A nanobody against a calponin-homology domain

The starting design is a nanobody that sets its three binding loops, CDR1, CDR2 and CDR3, against a mostly helical face of a calponin-homology (CH) domain-containing protein from Hymenoptera. All structures and outcomes here are computer predictions of binding, not measurements.

Target sequence: MSPFAKFRQLDRQNSAPCSPSTPKTPGKEFQFKFTDPTVQNNAALIKERLLSWCRAKTKEYENVQLDNFSTSWSNGLGFCALIHHFRPDAFDYHSLRPEDRRKNFELAFTKADEVAGIAPLLDVEDMVMMRRPDWKCVFTYVQSIYRRFKDED

Starting nanobody: DVQLVESGGGLVQPGGSLRLSCAASGFTFDELVMSWFRQAPGKEREFIGAIGVNGRPTYYADSEKGRFTISRDNSKNTLYLQMNSLRPEDTAVYYCAAIDILLYSPGGPYEYWGQGTLVTVSS

Folding the sequences together gives this model.
Amino acid sequence: MSPFAKFRQLDRQNSAPCSPSTPKTPGKEFQFKFTDPTVQNNAALIKERLLSWCRAKTKEYENVQLDNFSTSWSNGLGFCALIHHFRPDAFDYHSLRPEDRRKNFELAFTKADEVAGIAPLLDVEDMVMMRRPDWKCVFTYVQSIYRRFKDED
Amino acid sequence: DVQLVESGGGLVQPGGSLRLSCAASGFTFDELVMSWFRQAPGKEREFIGAIGVNGRPTYYADSEKGRFTISRDNSKNTLYLQMNSLRPEDTAVYYCAAIDILLYSPGGPYEYWGQGTLVTVSS
């Protein structure tokens, strides 16, 4: 039995995107490949390491508690805090409120693109509609933030 | 920075064995997926296999046929390639490569490369 036959038995979690439409940016080739055996067998470690990085960068930010890649991001402030940590002149974080979810998502995704070239891989309306977004979609976007900033600070 | 230095290459007779080492220096070895590649004269660089941050799982290209074993020792920041039953067609420069596990894809771009070590299999 080839390794690729065993690979196809794994869940197709990439087929259930948090957005019903394709991302506005080109191609899924930039997305983290969750079906890869190395990723699959290290999934818990990978998630915890990226979360730990996010928590370290957002430690001093109010209304941010990052325990997962789904509900913890539903108020939008985790994204705002991450971007603000690396680009504090981009906007005023202290004026933001957790209940203003649409505003927070719009600000974070727009500013990440404007000040850092981070493609807006998540759709604001999908995030507003979903209190429990697909963790793989959130992880993929946060990973793109990590890729941009991992060598800073 | 991560710096990768291969060693252990040399001349070996067909049917012989050789163990290559790749010494890594840097602060993030346990965050790296490590991989071996080789490039034979006149050929494109060929993926051999990859090993995850905890030494599991080991992933091999179909063509290696079970003669090669990749391992790592995170306490020594070292990646290994054990090659057995060597054949003249295994003659190549062998490279180790590394990438942050959070950026990994198989066959995709690797952030760090060693200089290579030459393995010659000849009678």

Numbering is sequential along each chain, not an antibody scheme. In CDR3, Ile101 and Leu102 cover target Ile46, Asp100 hydrogen-bonds to target Tyr146, and Glu111 pairs with target Lys150. CDR1 meets target Arg49, while CDR2 reaches target Pro37 and Leu45. Every edit is to the binder, and each round is compared with the best design so far.

1. What happens with Val53 to Pro and Arg56 to Ser in CDR2? The valine rests on target Leu45, while the arginine has no steady partner.

Result: The design ranks far higher, and both edits carry forward. Pro53 keeps target Leu45 and adds Asn42, to which Ser56 makes a backbone hydrogen bond. Binder Glu31 and Asp100 gain salt bridges to target Arg49, though binder Asp30 loses its backbone bond there. Proline may steady the loop, but neither edit can be credited alone.

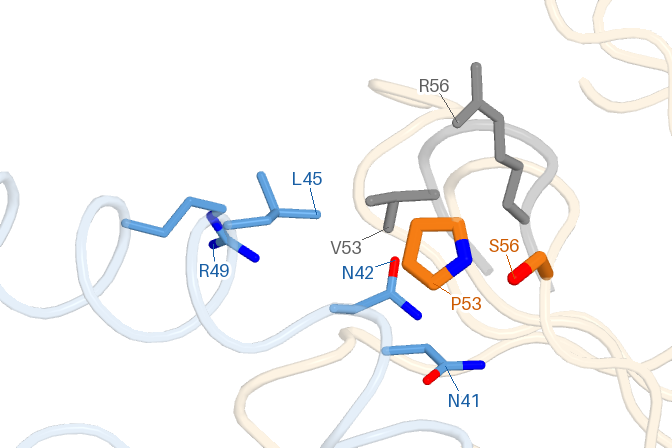
Val53 to Pro and Arg56 to Ser, with old side chains gray, new ones orange, and target Asn42, Leu45 and Arg49 blue. Throughout, dashed lines are the polar contacts of just the one model drawn; the text counts only contacts that most of the models share.

2. What about Pro57 to His and Pro109 to Tyr? Pro57, in CDR2, lies against target Pro37, Thr38 and Asn41; Pro109, in CDR3, makes no lasting contact.

Result: This pair ranks far lower. His57 hydrogen-bonds to target Asn41 and Tyr109 to target Lys6, but binder Pro53 and Ser56 lose their hold on target Asn42. The new bonds apparently cannot repay the disturbance to CDR2.

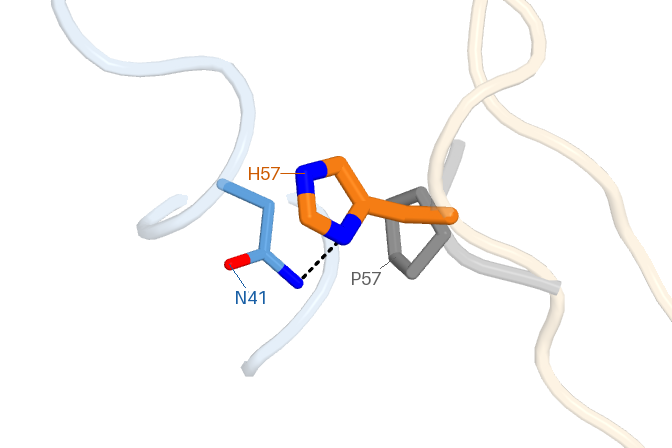
Pro57 to His beside target Asn41, with the old binder overlaid on the new pose.

3. How do Leu103 to Asp and Tyr104 to Leu fare in CDR3? Leu103 lies along target Tyr146, Arg147 and Lys150, and Tyr104 meets target Thr38.

Result: They are expected to hurt badly, leaving the nanobody without a reliable placement. Aspartate might seem suited to basic neighbours, but their long carbon stems may prefer leucine. The lost tyrosine could also explain the fall.

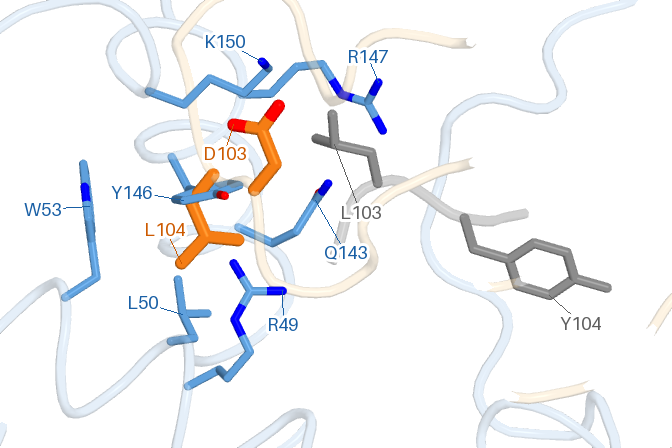
Leu103 to Asp and Tyr104 to Leu on the earlier pose, near target Tyr146, Arg147 and Lys150.

4. What does Tyr104 to Ile do alone, replacing the ring beside target Thr38?

Result: The design ranks far lower, and its position becomes uncertain. Being hydrophobic seems insufficient here; the ring's reach or its hydroxyl may matter.

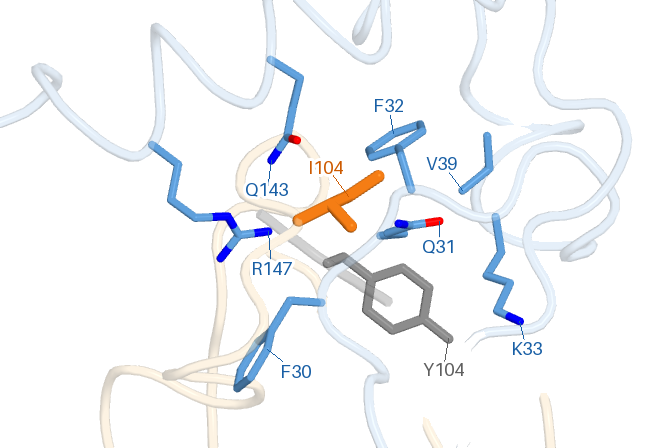
Tyr104 to Ile on the earlier pose, near target Phe32, Val39 and Gln143.

5. Where do Pro53 to Gln and Glu111 to Arg lead? The proline touches target Asn42 and Leu45, and the glutamate forms a salt bridge with target Lys150.

Result: The variant ranks far lower, with no dependable arrangement. Arginine would face a like charge and glutamine may loosen CDR2, but their effects cannot be separated.

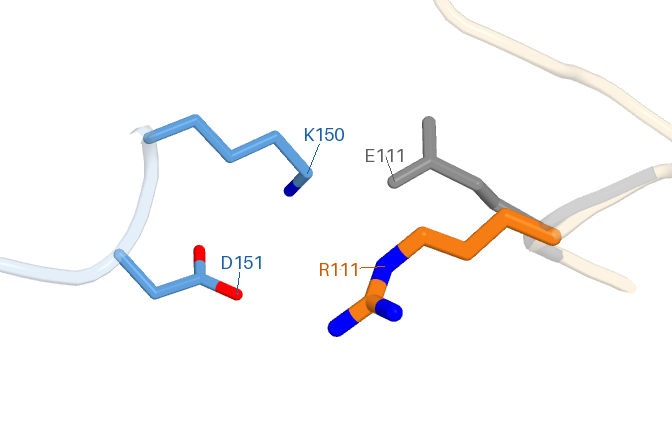
Glu111 to Arg on the earlier pose, near target Lys150 and Asp151.

6. What follows from Pro53 to Val with Asp100 to Ser? Pro53 contacts target Asn42 and Leu45, while Asp100 links target Arg49 and Tyr146.

Result: Together they are expected to hurt greatly, and no clear complex emerges. Serine cannot form the salt bridge, though removing the proline may contribute too.

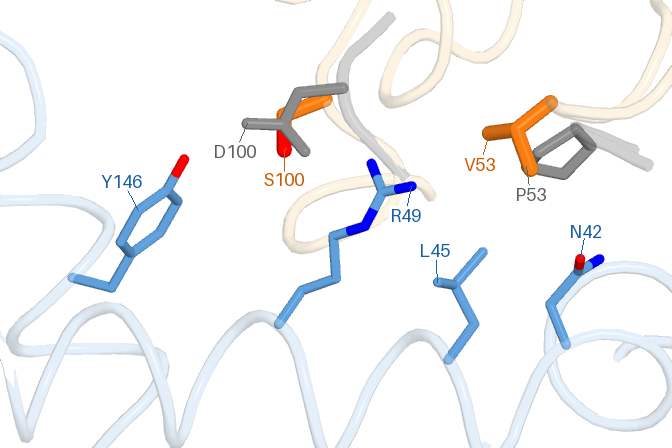
Pro53 to Val and Asp100 to Ser, with target Asn42, Leu45, Arg49 and Tyr146.

7. What of Asp30 to Gln and Leu103 to Phe? Asp30, in CDR1, grazes target Leu45; Leu103 lies against target Tyr146, Arg147 and Lys150.

Result: This design ranks lower. Both new residues keep the same neighbours, but binder Asp100 loses its hydrogen bond to target Tyr146, and binder Leu102 leaves target Leu50. The bulkier ring may nudge CDR3 out of place.

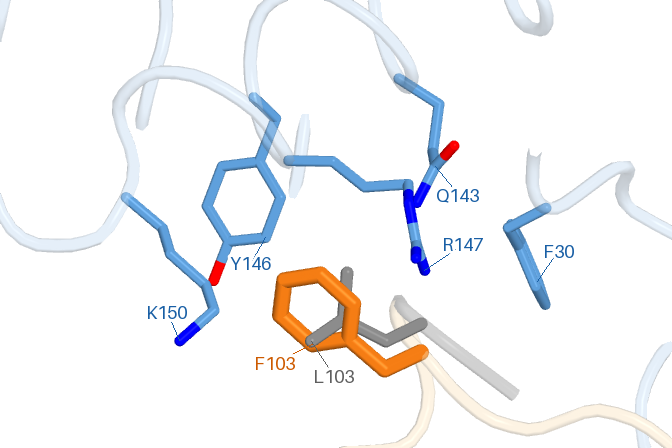
Leu103 to Phe among target Tyr146, Arg147 and Lys150.

8. How does Asn54 to Asp play out, at a CDR2 position that only brushes target Asn42?

Result: It is expected to help, and it carries forward. Asp54 settles against target Asn41 and Asn42, with backbone and side-chain hydrogen bonding to the latter. Binder Val33 and Thr58 now reach target Thr38, while binder Pro53 and Ser56 give up their links to Asn42. A carboxylate probably accepts hydrogen bonds from the target's amide better than the similarly sized asparagine does.

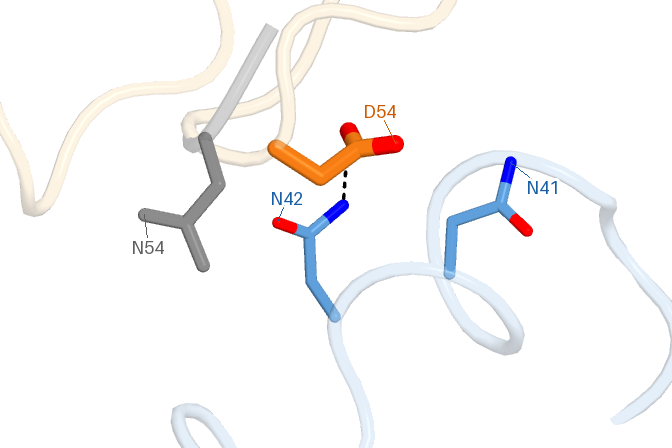
Asn54 to Asp beside target Asn41 and Asn42, with the old binder overlaid on the new pose.

9. What comes of Leu102 to Phe and Ser105 to Val in CDR3? Leu102 nestles among target Ile46, Arg49, Leu50 and Tyr146, with a backbone bond to Gln143; Ser105 has no regular partner.

Result: The pair ranks far lower and cannot be placed with confidence. The ring may overfill leucine's niche, or valine may distort the loop.

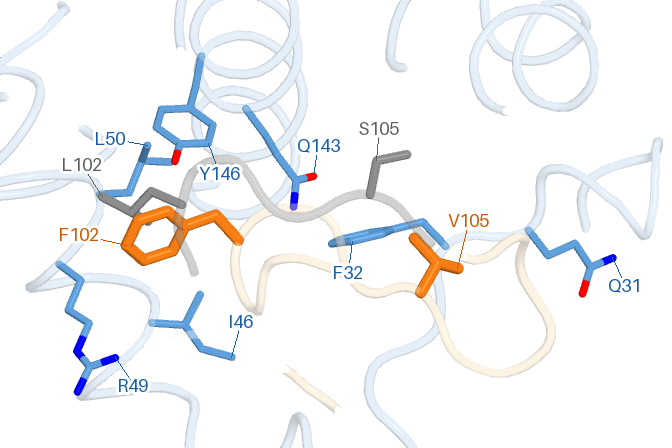
Leu102 to Phe and Ser105 to Val, with target Ile46, Leu50, Gln143 and Tyr146.

10. And Pro53 to Gly with Asp54 to Ser? The proline sits on target Leu45, and the aspartate engages target Asn41 and Asn42.

Result: These edits are expected to hurt severely. Both small residues merely skim the target, and gains elsewhere, including a hydrogen bond from binder Tyr104 to target Asp36, do not compensate. CDR2 probably loses both rigidity and grip.

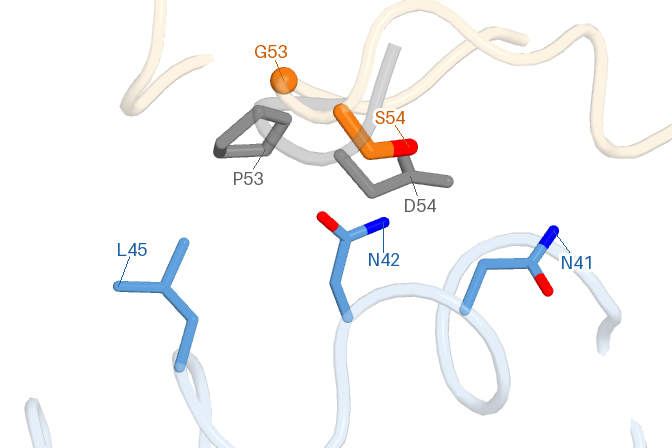
Pro53 to Gly and Asp54 to Ser, facing target Asn41, Asn42 and Leu45.

11. What do Asp100 to Asn and Ile101 to Leu bring? Asp100 bonds with target Arg49 and Tyr146, while Ile101 leans on target Asn42 and Ile46.

Result: The design ranks far lower, with no trustworthy placement. Size hardly changes, which suggests that the lost charge, the altered branching or both matter.

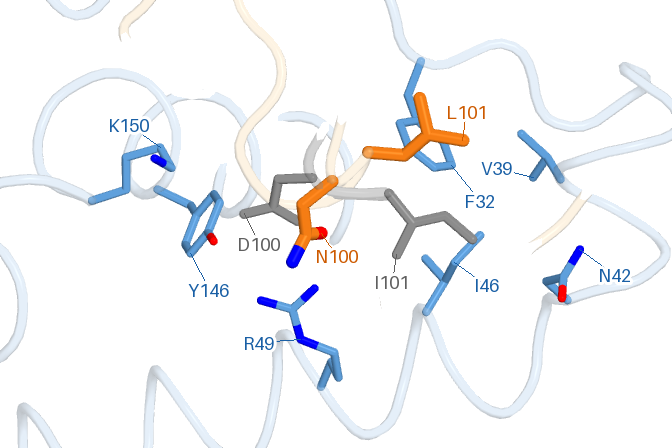
Asp100 to Asn and Ile101 to Leu on the earlier pose, near target Asn42, Ile46, Arg49 and Tyr146.

12. What is the effect of Asp54 to Leu, where the aspartate touches target Asn41 and hydrogen-bonds to Asn42?

Result: This single edit is expected to hurt greatly. Leu54 meets target Leu45 instead, the nanobody shifts, and binder Val33 and Thr58 lose their contacts with target Thr38. A greasy contact seems a poor substitute for polar anchoring.

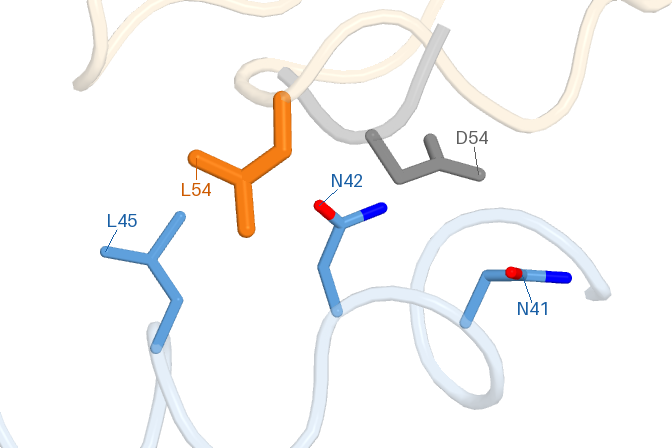
Asp54 to Leu beside target Asn41, Asn42 and Leu45.

13. How about Ala50 to Leu with Asp100 to Ser? Ala50, in CDR2, lightly touches target Thr38; Asp100 holds target Arg49 and Tyr146.

Result: The variant ranks far lower. The leucine still only grazes target Thr38, and Ser100 retains just faint contact with target Tyr146. The nanobody moves, and its Asp54 loses the backbone bond to target Asn42. The missing salt bridge is a likely contributor, though it is not isolated.

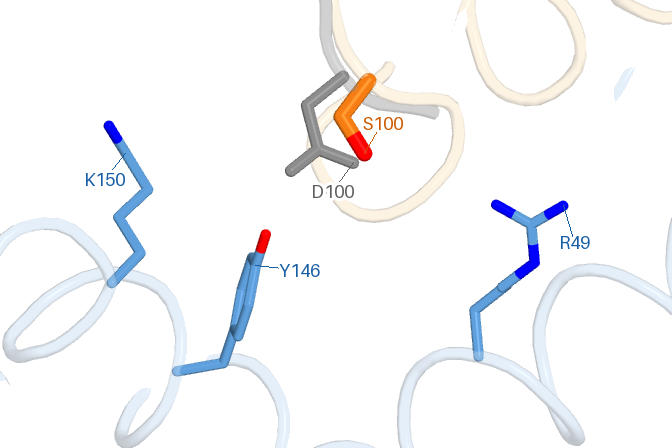
Asp100 to Ser near target Arg49, Tyr146 and Lys150.

14. What happens with Ser56 to Thr and Pro106 to Phe? Ser56 now just brushes target Asn41, and Pro106, in CDR3, rests against target Lys33 and Asp36.

Result: The combination ranks lower. Thr56 hydrogen-bonds to target Thr38 and Asn41, and Phe106 reaches target Phe30, Gln143, Tyr146 and Arg147. But the nanobody shifts, parting its Pro53 from target Leu45 and its Asp54 from target Asn41. The new contacts seem to cost the existing fit.

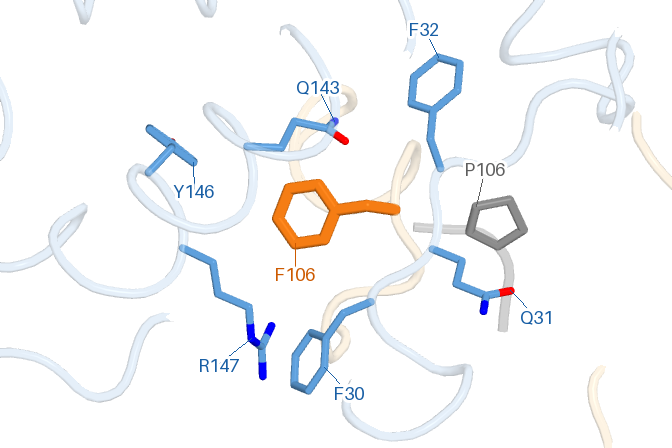
Pro106 to Phe near target Phe30, Gln143, Tyr146 and Arg147, with the old binder overlaid on the new pose.

15. How does Tyr104 to Asn fare, putting a small polar group where the ring meets target Thr38 and Val39?

Result: It ranks far lower, and the complex is left uncertain. Polarity without the ring appears no more adequate than isoleucine.

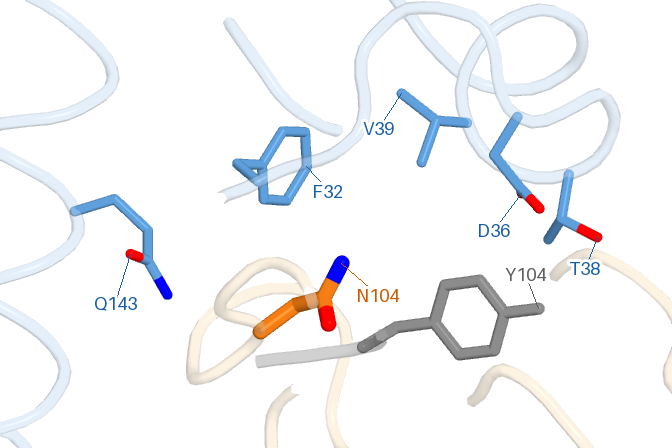
Tyr104 to Asn on the earlier pose, near target Asp36, Thr38 and Val39.

16. What about Ile101 to Leu with Tyr104 to Leu? The isoleucine contacts target Asn42 and Ile46, and the tyrosine target Thr38 and Val39.

Result: The pair is expected to hurt badly, with no reliable position predicted. Losing the ring could suffice, so the part played by Leu101 remains unknown.

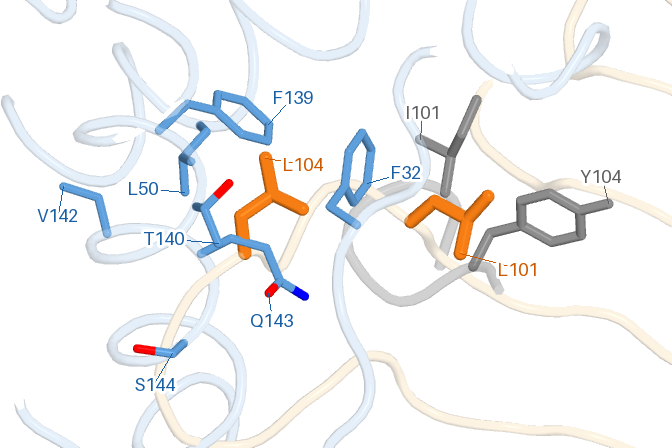
Ile101 to Leu and Tyr104 to Leu on the earlier pose, with target Phe32, Leu50 and Gln143.

The best design overall comes from round 8 and carries Val53 to Pro, Asn54 to Asp and Arg56 to Ser. It ranks far higher than the start, and its interface is confidently predicted.

Final nanobody: DVQLVESGGGLVQPGGSLRLSCAASGFTFDELVMSWFRQAPGKEREFIGAIGPDGSPTYYADSEKGRFTISRDNSKNTLYLQMNSLRPEDTAVYYCAAIDILLYSPGGPYEYWGQGTLVTVSS

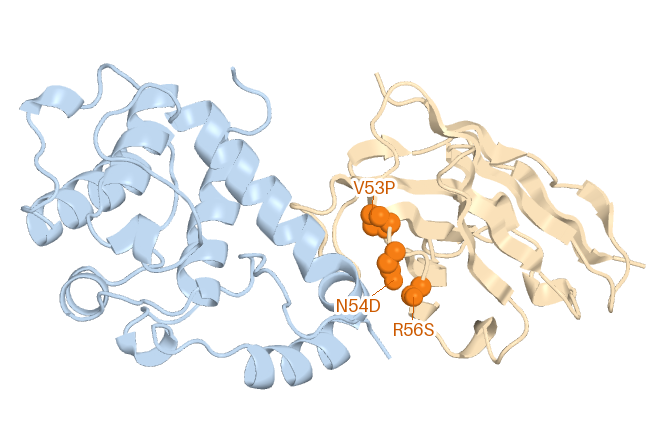
The final complex, target pale blue and binder pale orange, with side chains that differ from the start as orange spheres.

What, then, does this target want? In CDR3, the predictions favor aliphatic Ile101, Leu102 and Leu103 over target Ile46, Leu50 and Tyr146, with Tyr104 against target Thr38 and Val39. Around these they favor acids: binder Glu31 and Asp100 for target Arg49, and binder Glu111 for target Lys150. In CDR2 they favor Pro53 on target Leu45 and Asp54 bonded to target Asn42.

Single edits support Asp54 and Tyr104 directly; the other preferences rest on paired edits or modelled contacts. The predictions argue against removing the acids at 54, 100 and 111, replacing the ring at 104 with a smaller side chain, enlarging the CDR3 leucines, or adding contacts that displace those already in place.